# Mutating a minibinder against a DUF4160 protein

The target is a DUF4160 domain-containing protein from Actinomycetes, possibly a single domain of the full protein. Its site combines exposed loops with a patch of strand, and the binder has 82 residues.

Target sequence: MGRRRVRRLTVASDRYLWSVSPNDTAPAVHLRKEGSRGELVVTFELGPGRFGPDGLLPSGMLMRTDGQVLNLNEPGVVRALLDQALAGGWAADDPTRTTLDGWDFFDAASIRP

Starting binder: QFFSGPNPTEEFLDRMERARAKAEEIRAIGAADREKRRRKLHNLRGQFLFLVREAAKQGLKDERVRRVIEEFRRLLRRLRAE

Predicted complex (target, then binder):
Amino acid sequence: MGRRRVRRLTVASDRYLWSVSPNDTAPAVHLRKEGSRGELVVTFELGPGRFGPDGLLPSGMLMRTDGQVLNLNEPGVVRALLDQALAGGWAADDPTRTTLDGWDFFDAASIRP
Amino acid sequence: QFFSGPNPTEEFLDRMERARAKAEEIRAIGAADREKRRRKLHNLRGQFLFLVREAAKQGLKDERVRRVIEEFRRLLRRLRAE
Repeated sequence: MGRRRVRRLTVASDRYLWSVSPNDTAPAVHLRKEGSRGELVVTFELGPGRFGPDGLLPSGMLMRTDGQVLNLNEPGVVRALLDQALAGGWAADDPTRTTLDGWDFFDAASIRP
Repeated sequence: QFFSGPNPTEEFLDRMERARAKAEEIRAIGAADREKRRRKLHNLRGQFLFLVREAAKQGLKDERVRRVIEEFRRLLRRLRAE
């Protein structure tokens, strides 16, 4: 149900569509700017020290060994991931699919002033 | 507060029942796919340690909580040995 739900996120005058893709090995957030052809996929490959829900924790929840958590269903978290991707040079108007390692953004997404 | 419902103790116990079900799924993988089994067991243990930490932060001191934690630790130890 929530996996296929497309939600909106507004940044200034721009609107983005986003959804969470559950996956046993690599949960991801998919984003695209409304009116643009570019697609962003921020993936969180699970592994040593990098944990996901797999039916036990709430859907979208990610965790590290240090006990820090993120919930990919929180719009503030998704906004932080988007901000990091844009700062890193993601071009929403470029008609390509860009895949980024979301764990690189984990700390930034954990800080939501 | 992770256990935010009206009965945090029961919420913890319910999640531990789901953890037990997941442990049985992992046991069923067995030797057929050792890498998949290892990854799922690692993830389950991480989730368990998180739940224990959250229960402690919320002061869940019910005897059933303590018993379930110890039983699950023993279950994880057995699965690693298999």

The target's loops present Asp54, backbone groups around Gly52, and nonpolar Leu56, Leu57 and Pro58, while its strands contribute Met61, Met63 and Val69. The binder approaches with Phe2 in a loop, Arg15, Ala19 and Lys22 on helix 1, and positions 40 to 53 on helix 2. Below, residues belong to the binder unless assigned to the target.

All structures here are predicted, and every binding outcome is computed from their interfaces rather than measured.

## Variant 1: Arg40, Asn47, Trp50

Arginine in place of Lys40, asparagine in place of Gln47 and tryptophan in place of Phe50 leave predicted affinity about unchanged. Arg40 keeps the salt bridge to target Asp54. The shorter Asn47 retains only the hydrogen bond to target Gly52, while the larger Trp50 reaches target Met61, so losses and gains may cancel.

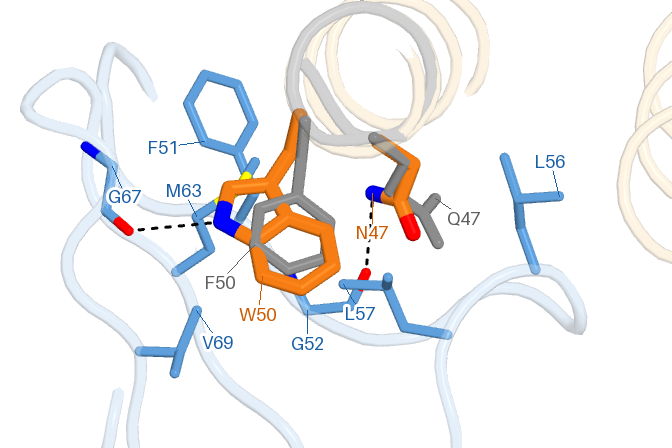
Asn47 and Trp50 with target Gly52, Leu57 and Met63, showing old side chains in gray, new ones in orange and target residues in blue. Each close-up shows one of several predicted models, with close polar atoms joined by dashes; the text follows the consensus of the predictions, so the two can differ.

## Variant 2: Leu2, Tyr42, Thr53

Leucine in place of Phe2, tyrosine in place of His42 and threonine in place of Arg53 make the modelled binder less sticky. Previously, Phe2 lay against target Pro58 and Met61, His42 against target Pro48 and Phe51, and Arg53 hydrogen-bonded to target Asp66's backbone. The new pose is too uncertain to show which change matters.

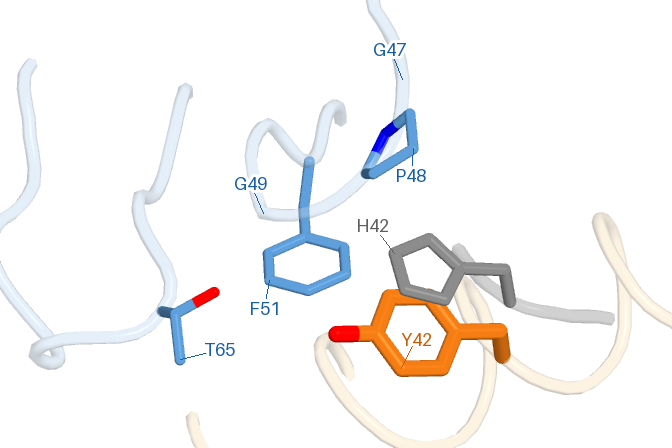
Tyrosine in place of His42, with target Pro48 and Phe51.

## Variant 3: Pro18

With proline in place of Arg18, the binder outperforms the starting design in prediction and becomes the current lead. Either residue only grazes target Gly55 and Leu56. Nearby, Asn43 gains a hydrogen bond to target Asp54's backbone and Leu44 meets target Leu56, though Gln47 loses its bond to target Leu57. Proline tends to bend helices, so the benefit may be indirect.

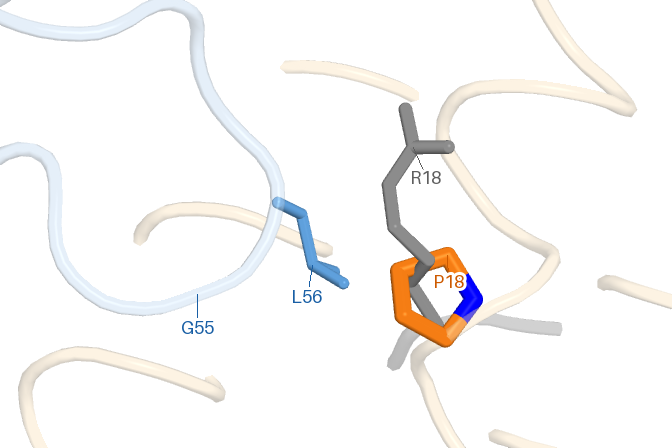
Proline in place of Arg18, with target Gly55 and Leu56.

## Variant 4: Tyr15, Asn42, Glu45, Asp49

Tyrosine in place of Arg15, asparagine in place of His42, glutamate in place of Arg45 and aspartate in place of Leu49 compute as negative for binding. Tyr15 still meets target Pro58, but Asn42 gives up histidine's hold on target Pro48, Gly49 and Phe51. Positions 45 and 49 make no lasting contact, although their new negative charges might disfavor an approach to target Asp54.

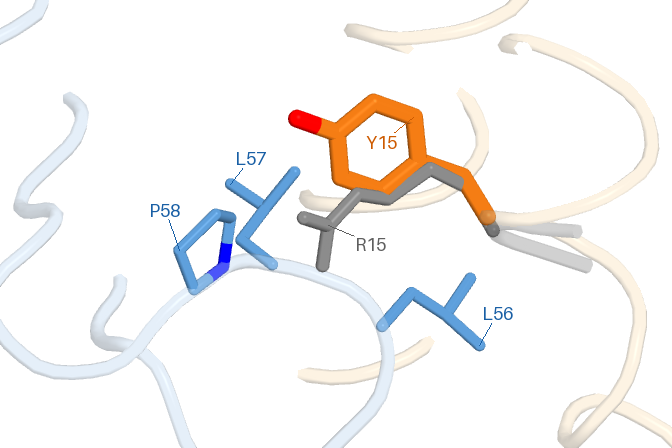
Tyrosine in place of Arg15, with target Leu56, Leu57 and Pro58.

## Variant 5: Tyr50

Tyrosine in place of Phe50, on its own, lowers predicted affinity. Both rings rest on target Leu57, Met63 and Val69, so the contacts do not explain the drop. The added hydroxyl may be awkward to accommodate in this particular arrangement.

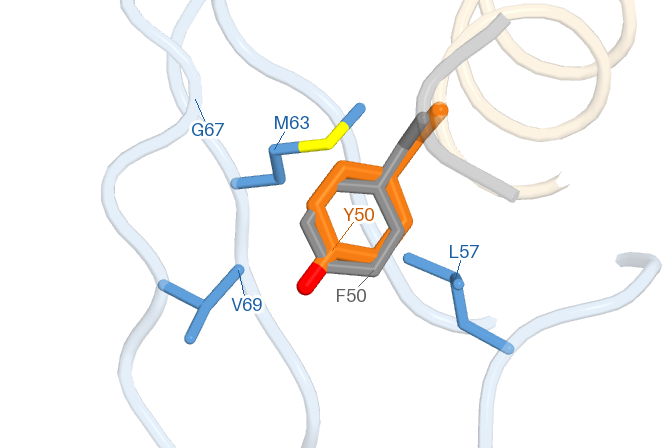
Tyrosine in place of Phe50, with target Leu57, Met63 and Val69.

## Variant 6: Tyr15

Tyrosine in place of Arg15 renders the modelled binder about as sticky as before. The ring takes over arginine's contact with target Pro58, while Phe2 loses its own. This suggests that Tyr15 alone does not account for the decline in variant 4.

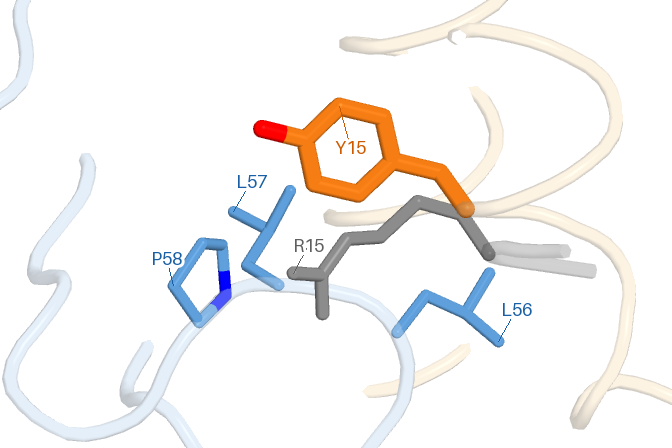
Tyrosine in place of Arg15, near target Leu56 and Pro58.

## Variant 7: Phe47, Tyr48, Pro51

With phenylalanine in place of Gln47, tyrosine in place of Phe48 and proline in place of Leu51, the binder is predicted to underperform the current lead badly. Phe47 cannot make glutamine's hydrogen bonds to the backbone of target Gly52, Asp54 and Leu56. Pro51 abandons target Leu56 and Leu57 and may distort helix 2, while Tyr48 is out of contact. The pose shifts, pulling Phe2 off the target.

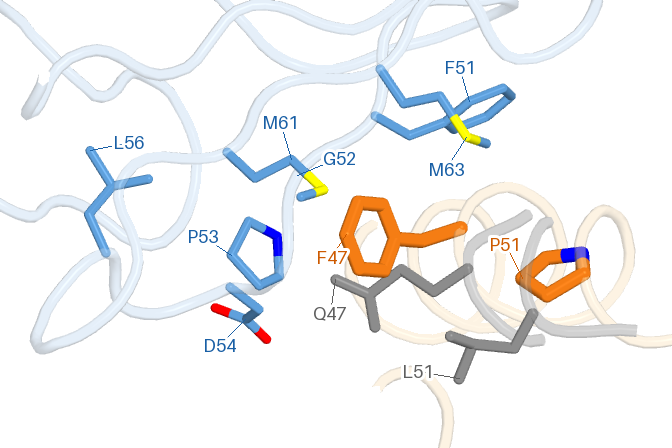
Phe47 and Pro51 with target Gly52, Leu56 and Met63.

## Variant 8: Leu15, Val19, Ser22, Val42

Leucine in place of Arg15, valine in place of Ala19, serine in place of Lys22 and valine in place of His42 compute as strongly negative for binding. No reliable pose emerges. Serine cannot reproduce Lys22's salt bridge to target Asp54, and valine lacks the ring that lay against target Pro48 and Phe51, but neither effect is isolated.

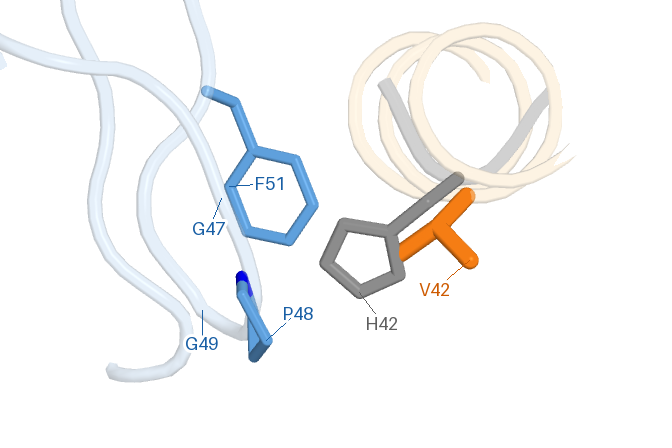
Valine in place of His42, overlaid on the earlier pose with target Pro48 and Phe51.

## Variant 9: Pro15, Ile16, Ala47

Proline in place of Arg15, isoleucine in place of Met16 and alanine in place of Gln47 sharply lower predicted affinity. Ala47 touches only target Leu56 and forfeits glutamine's hydrogen bonds. Neither Pro15 nor Ile16 stays in contact, and the binder moves, separating Phe2 from target Pro58 and Met61.

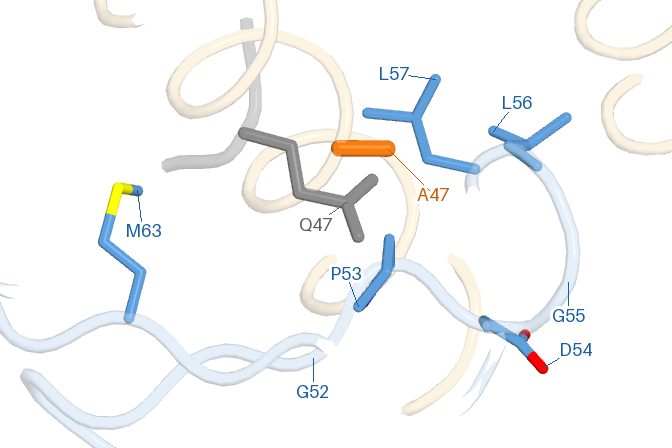
Alanine in place of Gln47, with target Gly52, Asp54 and Leu56.

## Variant 10: Glu47, Phe51, Val53

Glutamate in place of Gln47, phenylalanine in place of Leu51 and valine in place of Arg53 leave the modelled binder no more or less sticky. Glu47 hydrogen-bonds to the backbone of target Asp54, Leu56 and Leu57, suggesting that glutamine's reach and polarity are what suit this loop. Phe51 keeps target Leu56 but loses target Leu57, and Val53 sacrifices only glancing contacts.

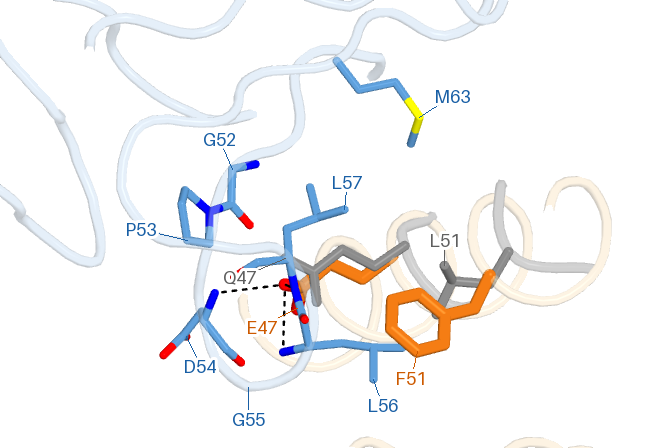
Glu47 and Phe51 with target Asp54, Leu56 and Leu57.

## Variant 11: His43, Val44, Asn50

With histidine in place of Asn43, valine in place of Leu44 and asparagine in place of Phe50, the binder falls far below the current lead in prediction. Its placement becomes uncertain. Asn43 had bonded to the backbone of target Gly52 and Asp54, and Leu44 had touched target Leu56. Small, polar Asn50 is probably a poor partner for greasy target Leu57, Met63 and Val69.

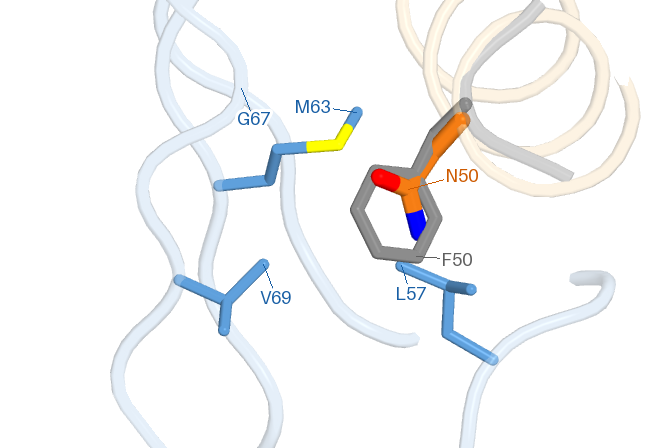
Asparagine in place of Phe50, overlaid on the earlier pose with target Leu57, Met63 and Val69.

## Variant 12: Met19

Methionine in place of Ala19 computes as flat for binding. The longer side chain settles against target Leu56, which alanine only brushed. However, Arg15 leaves target Pro58 and Asn43 loses its bond to target Asp54, perhaps offsetting the gain.

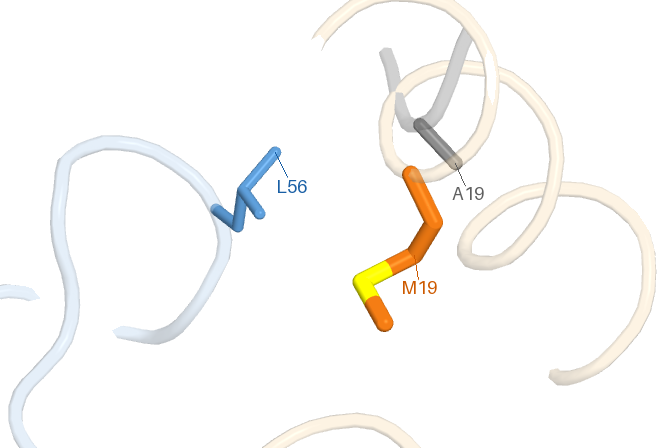
Methionine in place of Ala19, with target Leu56.

## Variant 13: Phe22, Lys43, Leu50, Tyr53

Phenylalanine in place of Lys22, lysine in place of Asn43, leucine in place of Phe50 and tyrosine in place of Arg53 greatly reduce predicted affinity. The pose is unresolved. The variant removes a charge facing target Asp54, an amide bonded to the target's backbone and the ring covering target Met63 and Val69, any of which could matter.

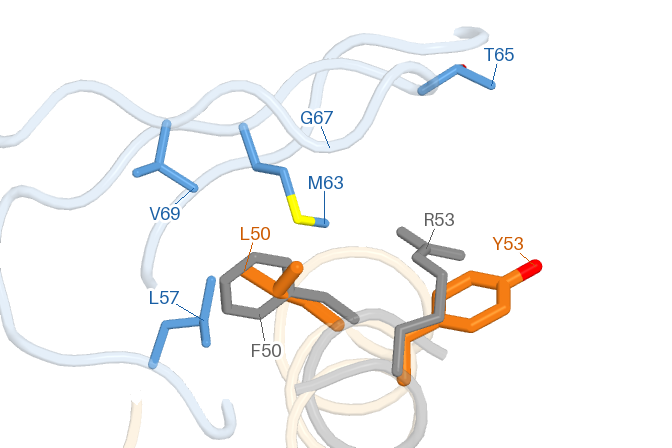
Leu50 and Tyr53, overlaid on the earlier pose with target Met63, Thr65 and Val69.

## Variant 14: Gln2, Ala22, Tyr39

Glutamine in place of Phe2, alanine in place of Lys22 and tyrosine in place of Arg39 render the modelled binder far less sticky. No dependable placement is found. Polar Gln2 seems ill suited to target Pro58 and Met61, Ala22 cannot pair with target Asp54, and Arg39's contact with target Thr25 is also at stake.

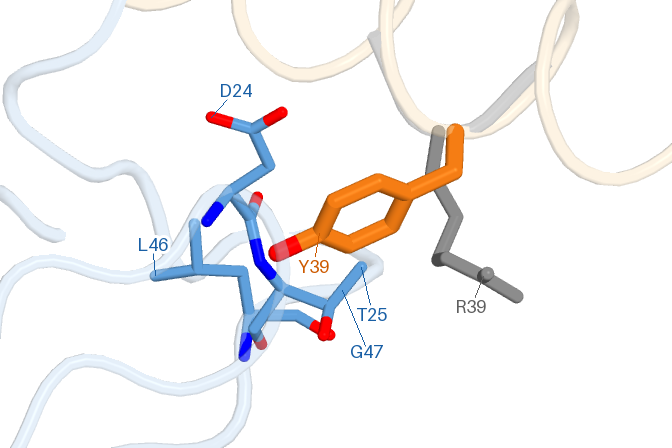
Tyrosine in place of Arg39, overlaid on the earlier pose with target Asp24 and Thr25.

## Variant 15: Tyr15, Arg18, Tyr50

With tyrosine in place of Arg15, arginine in place of Pro18 and tyrosine in place of Phe50, the binder is predicted to outperform the current lead, and replaces it. Position 15 moves from target Pro58 onto Leu56 and Leu57, while position 50 trades target Leu57 for Met61, keeping Met63 and Val69. Lys22 adds a hydrogen bond to target Asp54's backbone, and Arg18 remains marginal.

Neither tyrosine helps singly alongside Pro18. The rings may share the nonpolar surface better together, or may depend on the restored arginine.

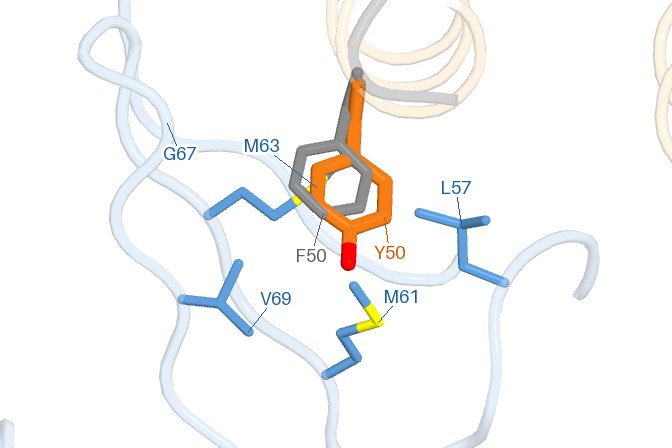
Tyrosine in place of Phe50, with target Met61, Met63 and Val69.

## Variant 16: Tyr2, Phe22, Lys39, Tyr53

Tyrosine in place of Phe2, phenylalanine in place of Lys22, lysine in place of Arg39 and tyrosine in place of Arg53 compute as heavily negative for binding. The model cannot place the binder with confidence. Both arginines were peripheral and Tyr2 remains aromatic, so losing Lys22's salt bridge to target Asp54 is a plausible, unproven cause.

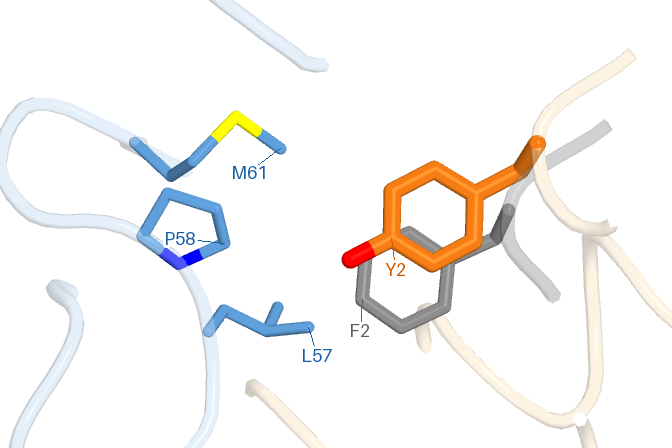
Tyrosine in place of Phe2, with target Pro58 and Met61.

## Variant 17: Ser1, Met19, Asn42, Gln72

Serine in place of Gln1, methionine in place of Ala19, asparagine in place of His42 and glutamine in place of Phe72 raise predicted affinity, giving a new lead. Met19 lies against target Leu56, as does Lys22 now. Asn42 exchanges histidine's contacts for a hydrogen bond to target Gly47's backbone. Positions 1 and 72 have no lasting target contact. Met19 was neutral alone and Asn42 appeared in a weaker variant, so no single mutation earns the credit.

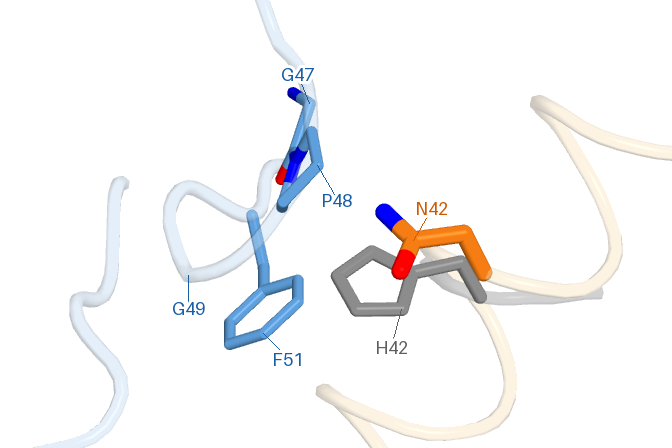
Asparagine in place of His42, with target Gly47, Pro48 and Phe51.

## Variant 18: Ala19, Glu45, His47, Phe50

Alanine in place of Met19, glutamate in place of Arg45, histidine in place of Gln47 and phenylalanine in place of Tyr50 make the modelled binder less sticky. Ala19 scarcely reaches target Leu56, and His47 keeps the backbone bond to target Gly52 but loses the one to Pro53. Phe50 preserves tyrosine's contacts, and Glu45 stays clear of the target.

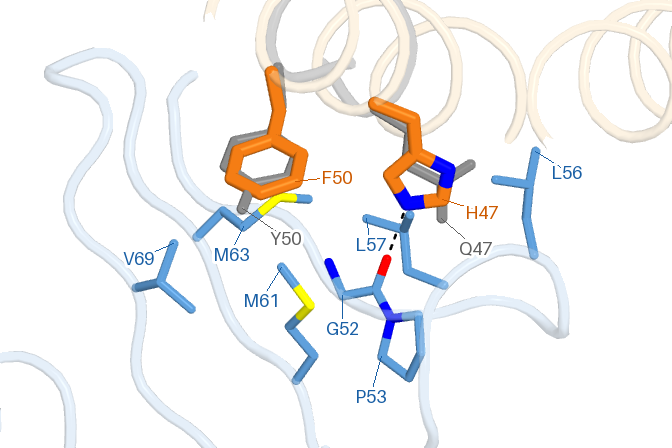
His47 and Phe50 with target Gly52, Pro53 and Met63.

## Variant 19: Ser47

With serine in place of Gln47, the binder underperforms the current lead by a wide predicted margin. Ser47 still touches target Leu57 and bonds to target Asp54, but loses the backbone bonds to target Gly52 and Pro53. As a lone mutation, this suggests that polarity here is insufficient without reach.

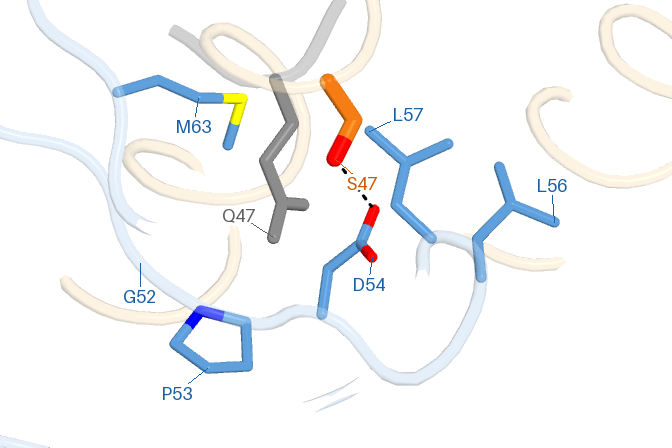
Serine in place of Gln47, with target Gly52, Pro53 and Asp54.

## The final design

Variant 17 is the best overall, with a confidently modelled interface and far better predicted binding than the start. It carries Ser1, Tyr15, Met19, Asn42, Tyr50 and Gln72, with position 18 back to arginine.

Final binder: SFFSGPNPTEEFLDYMERMRAKAEEIRAIGAADREKRRRKLNNLRGQFLYLVREAAKQGLKDERVRRVIEEQRRLLRRLRAE

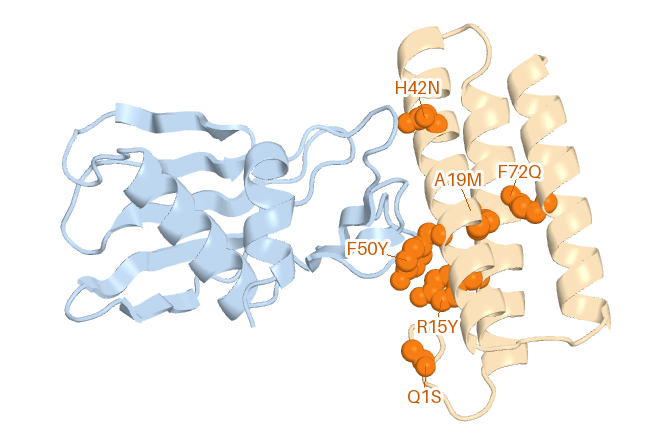
The final complex, with the target pale blue, the binder pale orange and side chains that differ from the start as orange spheres.

## What this target wants

The predictions favor a long polar side chain at binder position 47, bonding to the target's loop backbone between Gly52 and Leu57. Glutamine serves, and glutamate and asparagine are tolerated in combinations. Serine is costly alone, and alanine, phenylalanine and histidine appear only in weaker variants.

They also favor an aromatic ring at position 50 over target Met63 and Val69, with the choice of ring depending on its neighbors. Tyr15, Met19 and Leu51 cover target Leu56 and Leu57, while Phe2 covers target Pro58 and Met61.

Lys22 and Lys40 supply positive charge opposite target Asp54, and the amides of Asn42 and Asn43 bond to the target's backbone. Every variant replacing Phe2, Lys22 or Asn43 loses predicted affinity, though always with other mutations present. The models argue for keeping these residues, and against shortening position 47 to serine or alanine, removing the ring at 50, or putting proline at contact positions 15 and 51.